Nanobody mutations at the interface with an Aliiroseovarius DUF6924 protein

A helix-borne tryptophan marks the binding site on the target, a DUF6924 domain-containing protein from Aliiroseovarius. It shares this surface with other hydrophobic side chains, several asparagines and a scattering of acidic residues. All structures and binding effects described here are computed, not measured.

Target sequence, possibly one domain of the protein: MEDTTPFVRTDFSDSSKWKALLEEVSTENEMGFRAFVEPISDSRFDSADPVDVAHEYADAVVVFVVDVHTIQTGEVLCLNGEAPTEQIRAKAKDLWVVENNLSIGNLLFDELVEQVGEDGVLQSLEL

Starting nanobody (VHH) sequence: QVQLVESGGGSVQAGGSLRLSCAASGVTDSIKFMGWFRQAPGKQREFVAAISRDGGSTYYADSVKGRFTITRDNAKNTMYLQMDSLKPEDTAVYYCNAFTKVSGERPDAYWGQGTQVTVSS

Predicted complex (target, then binder):
Amino acid sequence: MEDTTPFVRTDFSDSSKWKALLEEVSTENEMGFRAFVEPISDSRFDSADPVDVAHEYADAVVVFVVDVHTIQTGEVLCLNGEAPTEQIRAKAKDLWVVENNLSIGNLLFDELVEQVGEDGVLQSLEL
Amino acid sequence: QVQLVESGGGSVQAGGSLRLSCAASGVTDSIKFMGWFRQAPGKQREFVAAISRDGGSTYYADSVKGRFTITRDNAKNTMYLQMDSLKPEDTAVYYCNAFTKVSGERPDAYWGQGTQVTVSS
């Protein structure tokens, strides 16, 4: 695959928040890091089951889903591409941690799972 | 390219202390983060601690908070992990890790070869 990770919209209720989230994850932070994503805003995915979405991108190490929860909280769903029922949430500001580490092979998805809090959200680390 | 060399591992009794070092060489100006991971036999590699180059920010796994201290010496391009109050469950191979920044690209990650820490009861 090319150097981008699928960033798939499944909630179409708020285009402004979708665009703001995409801009946030794609913009370098103060340390110069960002997620490298391919935005996918295809209405066939409206309200789709995220596991079904991940199966459409079987070659991806991780698939990101922007669903209604993401619109309400800013927490992006991250699905293990090899085992899409294994999932974590990450705040938009921390998505680069997930995307970079997995895409470059520095960490495994299971190793990121060890860094989530009790709420299933990746603890905000400045890694 | 960056090379990382760990040192300071060894054997110690529970309650003891060790200090690990990770010396970086090569294109070290590009390093933005350095950290430690560890792996015990038959277990997954786990995060221990990390330190940012620019801000002095430090991060610790819950299992080591209050016992381990990560520091850096930018003049020597060396990161240290002071491990106090060691427990048998701290026994593992400890790996140094670094993240580098390349403009417009994902960072590169580098790993050392590891240093054995053994804590006997």

Residues are numbered sequentially along each chain, not by an antibody scheme. Each step mutates the working design, the best binder so far, and is compared with it.

Step 1. The paired CDR3 mutations R106N and P107H are predicted to impair binding severely. In the starting design, binder R106 forms salt bridges with target D3 and E99, while binder P107 rests against target F33 and N100. The variant has no reliable pose, and the two mutations' effects cannot be separated. Neither is kept.

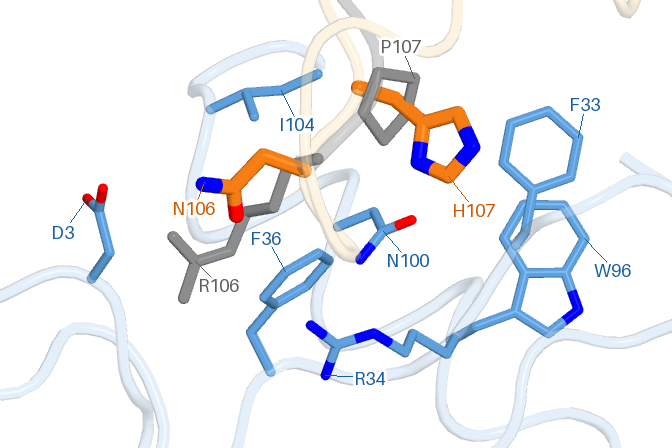
R106N and P107H overlaid on the earlier pose, with old side chains gray, new ones orange and target residues, including D3, F33 and N100, blue. Each close-up shows one of several predicted models, with close polar atoms joined by dashes; the text follows the consensus of the predictions, so the two can differ.

Step 2. Y59H, in CDR2, leaves predicted binding about the same. The tyrosine lies against target L125 and E126. Histidine keeps the L125 contact and hydrogen-bonds to the target S124 backbone, but loses E126, while binder F99 parts from target I104. Gains and losses may cancel, and tyrosine stays.

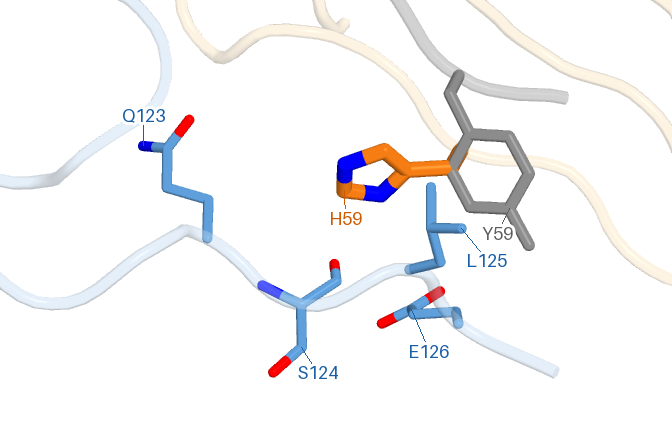
Y59H beside target Q123, S124, L125 and E126.

Step 3. R106L, in CDR3, is predicted to impair binding greatly. Besides its salt bridges, the arginine hydrogen-bonds to the target D3 backbone and lies along target F36, N100, S103 and I104. Leucine yields no dependable complex, suggesting that hydrophobic bulk cannot replace the charged tip. Arginine is retained.

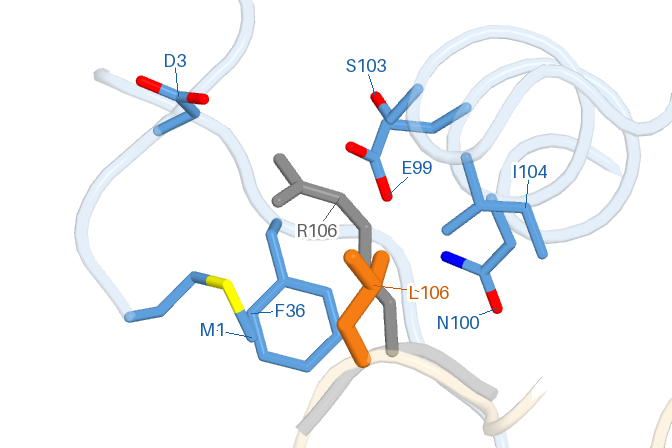
R106L among target D3, F36, E99 and I104.

Step 4. With R106Q, the prediction is a large impairment of binding. Glutamine can donate hydrogen bonds, but it is shorter than arginine and cannot form salt bridges with target D3 or E99. That may be why this variant cannot be placed with confidence. It is discarded.

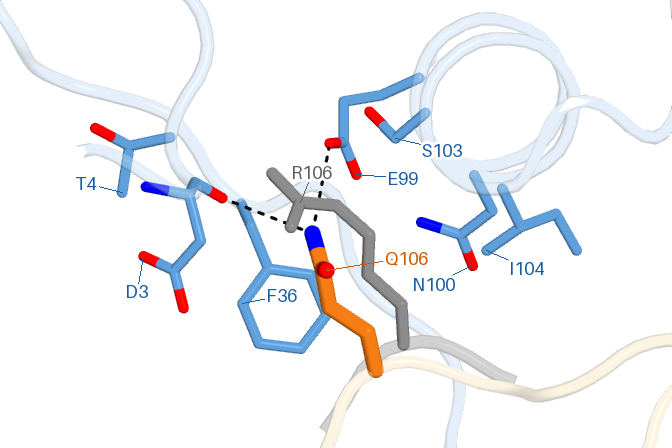
R106Q with target D3, T4, F36 and E99.

Step 5. K101L, in CDR3, has little predicted effect on binding. Leucine keeps the lysine's packing against target G32 and F33 but gives up a salt bridge to target E28 and a hydrogen bond to the G32 backbone. Those polar contacts therefore appear dispensable. The working design is unchanged.

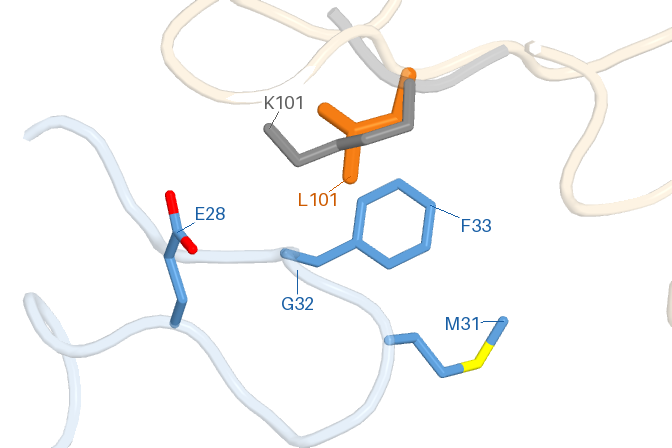
K101L near target E28, M31, G32 and F33.

Step 6. Together, K32E in CDR1 and K101R in CDR3 are predicted to improve binding. The glutamate touches target F33, as the lysine did. The arginine stays against target G32 but lacks the former backbone hydrogen bond, E28 salt bridge and F33 contact. These contacts do not explain the gain, and this step alone cannot assign it to either mutation. Both enter the working design.

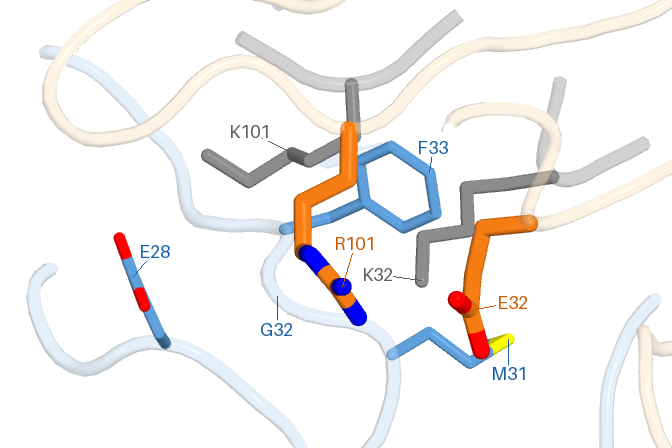
K32E and K101R with target E28, M31, G32 and F33.

Step 7. The CDR3 mutation F99G is predicted to impair binding sharply. In the working design, the phenyl ring meets target F33 and W96. Glycine removes the ring and loosens the backbone, probably leaving a gap beside these aromatic residues. No trustworthy pose emerges, and phenylalanine remains.

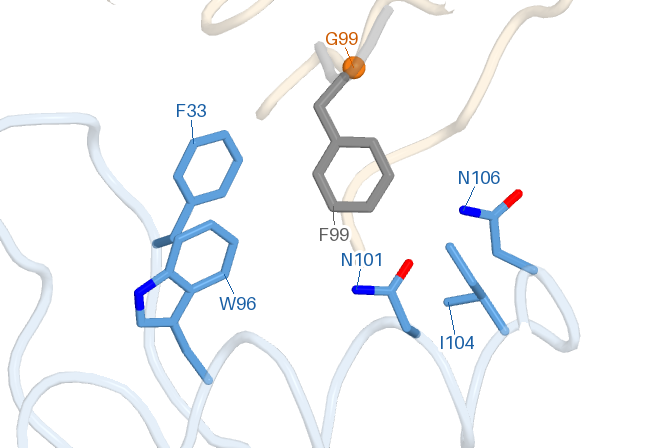
F99G overlaid on the earlier pose, with target F33, W96, N101 and I104.

Step 8. Predicted binding is essentially unchanged by R101L. Leucine keeps the contact with target G32 and adds target F33. Elsewhere, binder Y59 regains target E126, and the binder G104 backbone hydrogen-bonds to target E28. Since leucine matches both lysine and arginine here, the gain in step 6 probably owes more to K32E. Arginine stays.

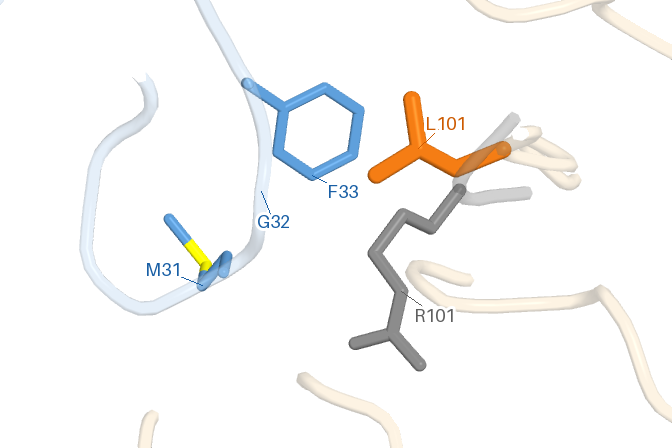
R101L beside target M31, G32 and F33.

Step 9. G104A, in CDR3, is predicted to impair binding heavily. The glycine only grazes target E28, R34 and F36, so its contacts do not explain why the variant lacks a reliable pose. The loop may need a backbone conformation that glycine adopts more readily than alanine. Glycine is kept.

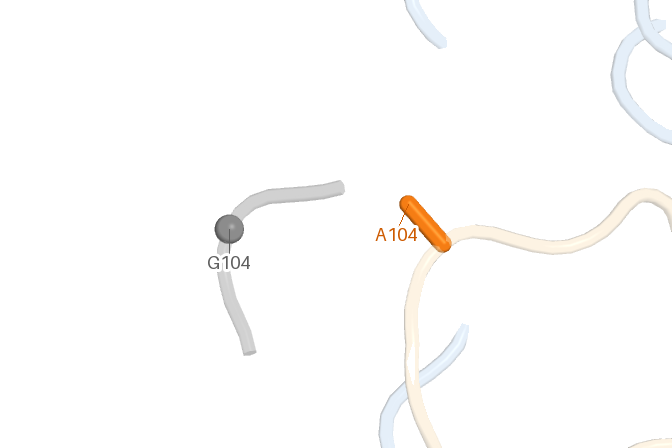
G104A overlaid on the earlier pose.

Step 10. For R106Y, a severe impairment of binding is predicted. Tyrosine could in principle pack against target F36 and I104, but its rigid, neutral ring cannot reproduce the salt bridges to target D3 and E99, a likely reason that no convincing complex forms. The mutation is dropped.

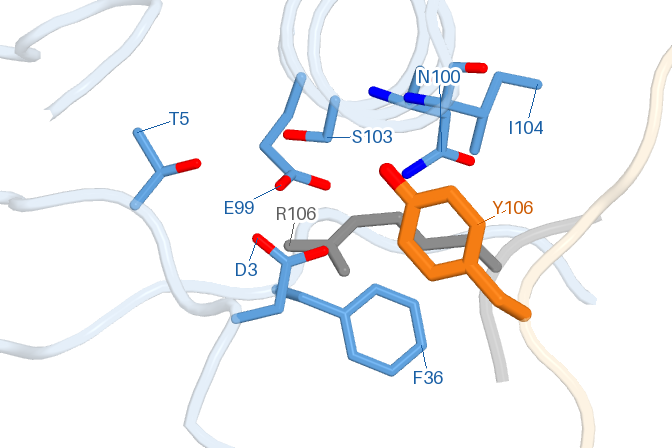
R106Y overlaid on the earlier pose, with target D3, F36, E99 and I104.

Step 11. P107I and A109F, both in CDR3, are jointly predicted to impair binding greatly. The proline sits against target F33 and N100, and the alanine against target N106. Larger side chains may crowd these contacts, or the loop may miss proline's rigidity. The variant's placement is uncertain, neither mutation can be singled out, and both are set aside.

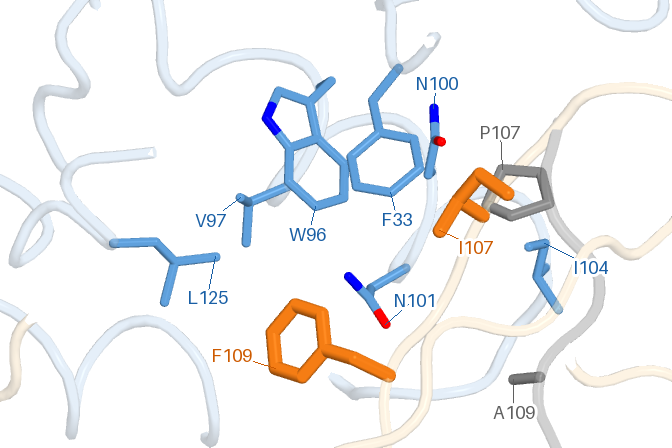
P107I and A109F with target F33, W96, N100 and I104.

Step 12. On its own, P107L is predicted to impair binding severely. No dependable pose remains, so replacing the proline can be enough to upset the modelled interface. Its compact ring probably both fits against target F33 and N100 and holds the neighbouring binder R106 in place. Proline is retained.

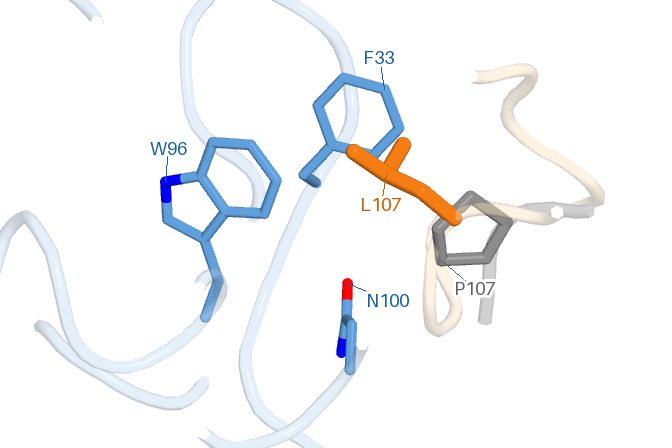
P107L overlaid on the earlier pose, with target F33, W96 and N100.

Step 13. Y59Q, in CDR2, is predicted to improve binding. The tyrosine at this stage contacts only target L125. Glutamine keeps that contact, lies against target Q123 and hydrogen-bonds to its backbone, while binder S57 also reaches target L125. Histidine made a backbone hydrogen bond without benefit, so the advantage may lie in how the flexible amide reaches Q123. Y59Q joins the working design.

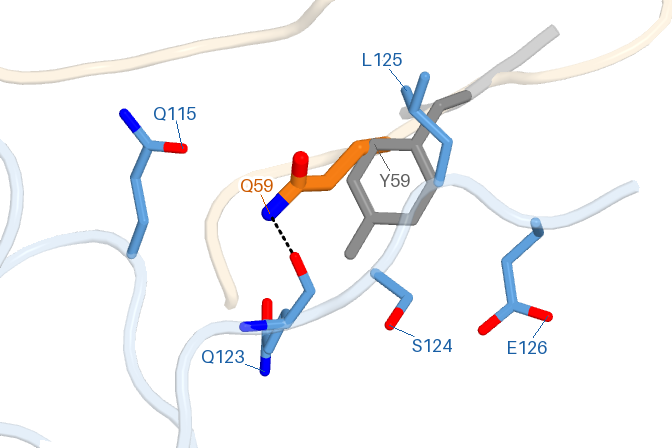
Y59Q with target Q123, S124, L125 and E126.

Step 14. Enlarging a CDR3 ring through F99W is predicted to impair binding. Tryptophan preserves contacts with target W96, N100 and N101 but loses target I104, and binder S57 separates from target L125. The penalty is smaller than with glycine, which suggests that the site favors an aromatic ring of phenylalanine's size. Phenylalanine stays.

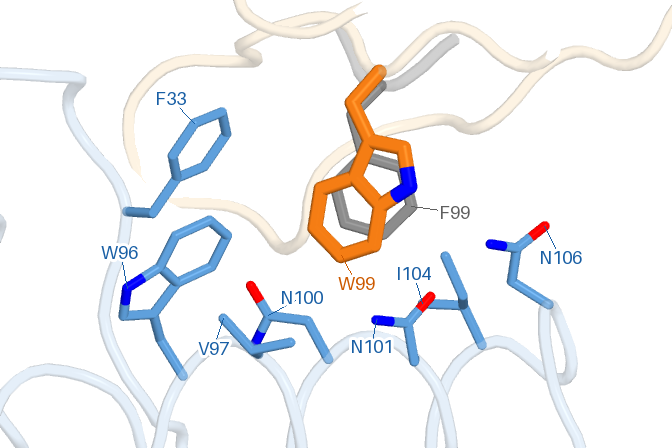
F99W among target W96, N100, N101 and I104.

Step 15. Combining R101W and R106N in CDR3 is predicted to impair binding drastically. Binder R101 now only brushes target M31 and F33, whereas binder R106 holds the target D3 backbone and E99. The variant cannot be reliably positioned. Earlier steps make the loss of R106 a plausible cause, though tryptophan's part is unknown. Neither mutation is adopted.

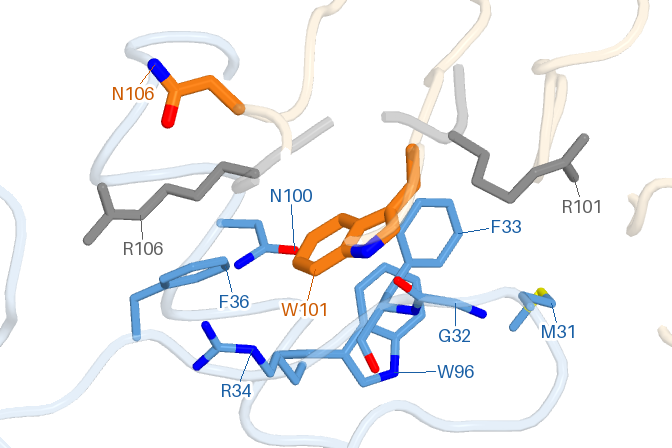
R101W and R106N overlaid on the earlier pose, with target M31, F33, F36 and N100.

Step 16. A large impairment of binding is predicted for R106S. Serine is neutral and probably too short to span target F36 and I104 or reach target D3 and E99. No credible pose is found, and arginine remains.

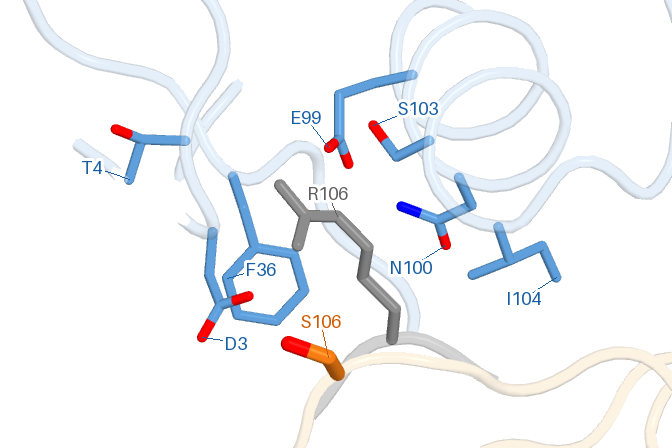
R106S with target D3, F36, E99 and I104.

Step 17. R106W is predicted to impair binding strongly. Tryptophan offers ample surface and a hydrogen-bond donor but no charge to pair with target E99, and it gives no well-defined complex. Small, polar, aliphatic and aromatic replacements all fare badly, pointing to a need for arginine's combination of reach and charge. The mutation is rejected.

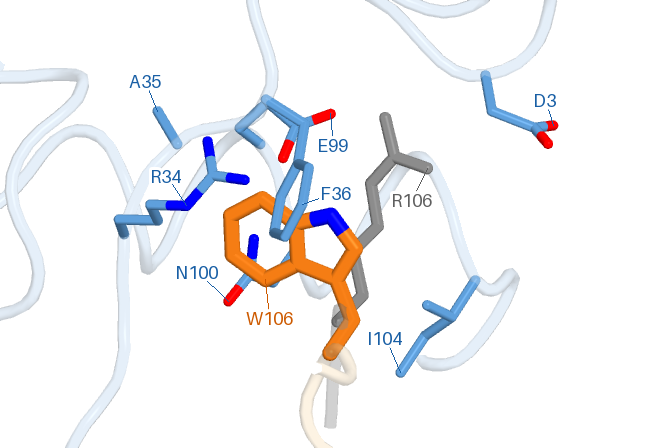
R106W overlaid on the earlier pose, with target D3, F36, E99 and I104.

Step 18. F33L, in the binder's CDR1, is predicted to improve binding greatly. In the working design, the phenylalanine touches only target L125. Leucine keeps that contact and adds target M31 and W96, while binder Q59 gains target S124. The smaller, branched side chain seems to fit this hydrophobic patch better than a flat ring. The mutation is carried forward.

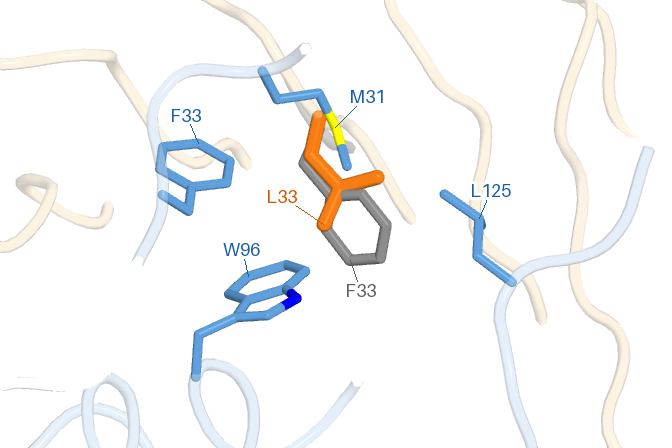
F33L among target M31, F33, W96 and L125.

The best design overall carries K32E, F33L, Y59Q and K101R. Its interface is confidently modelled, and it is predicted to bind far better than the starting nanobody.

Final sequence: QVQLVESGGGSVQAGGSLRLSCAASGVTDSIELMGWFRQAPGKQREFVAAISRDGGSTQYADSVKGRFTITRDNAKNTMYLQMDSLKPEDTAVYYCNAFTRVSGERPDAYWGQGTQVTVSS

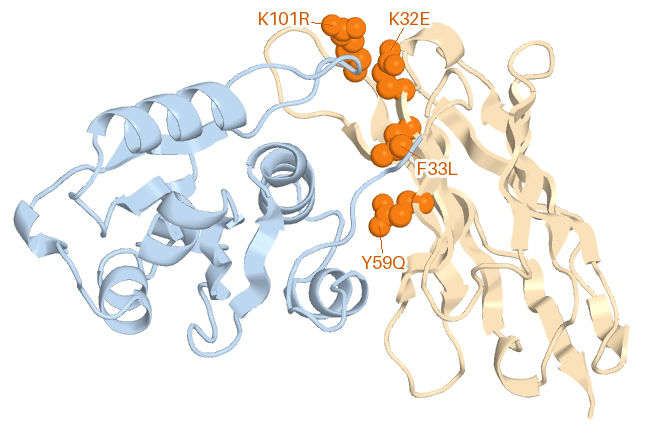
The final complex, with the target pale blue, the binder pale orange and side chains that differ from the start as orange spheres.

Against this target, the predictions favor a CDR3 built around arginine at binder position 106, which lies along target F36 and I104, pairs with target E99 and hydrogen-bonds to the target D3 backbone. They also favor glycine at 104 and proline at 107, probably for loop shape, and phenylalanine at 99 against target W96 and I104. Neutral replacements at 106, alanine at 104, bulky residues at 107, and removal or enlargement of the ring at 99 are best avoided. Position 101 tolerates lysine, arginine or leucine.

Outside CDR3, the predictions favor leucine at binder position 33 for the patch formed by target M31, W96 and L125, and glutamine at 59 for the target Q123 backbone. Glutamate at 32 is supported less directly. Binder framework residues F37, Q44, R45 and W111 contact the target between N106 and E114, but their preferences remain untested.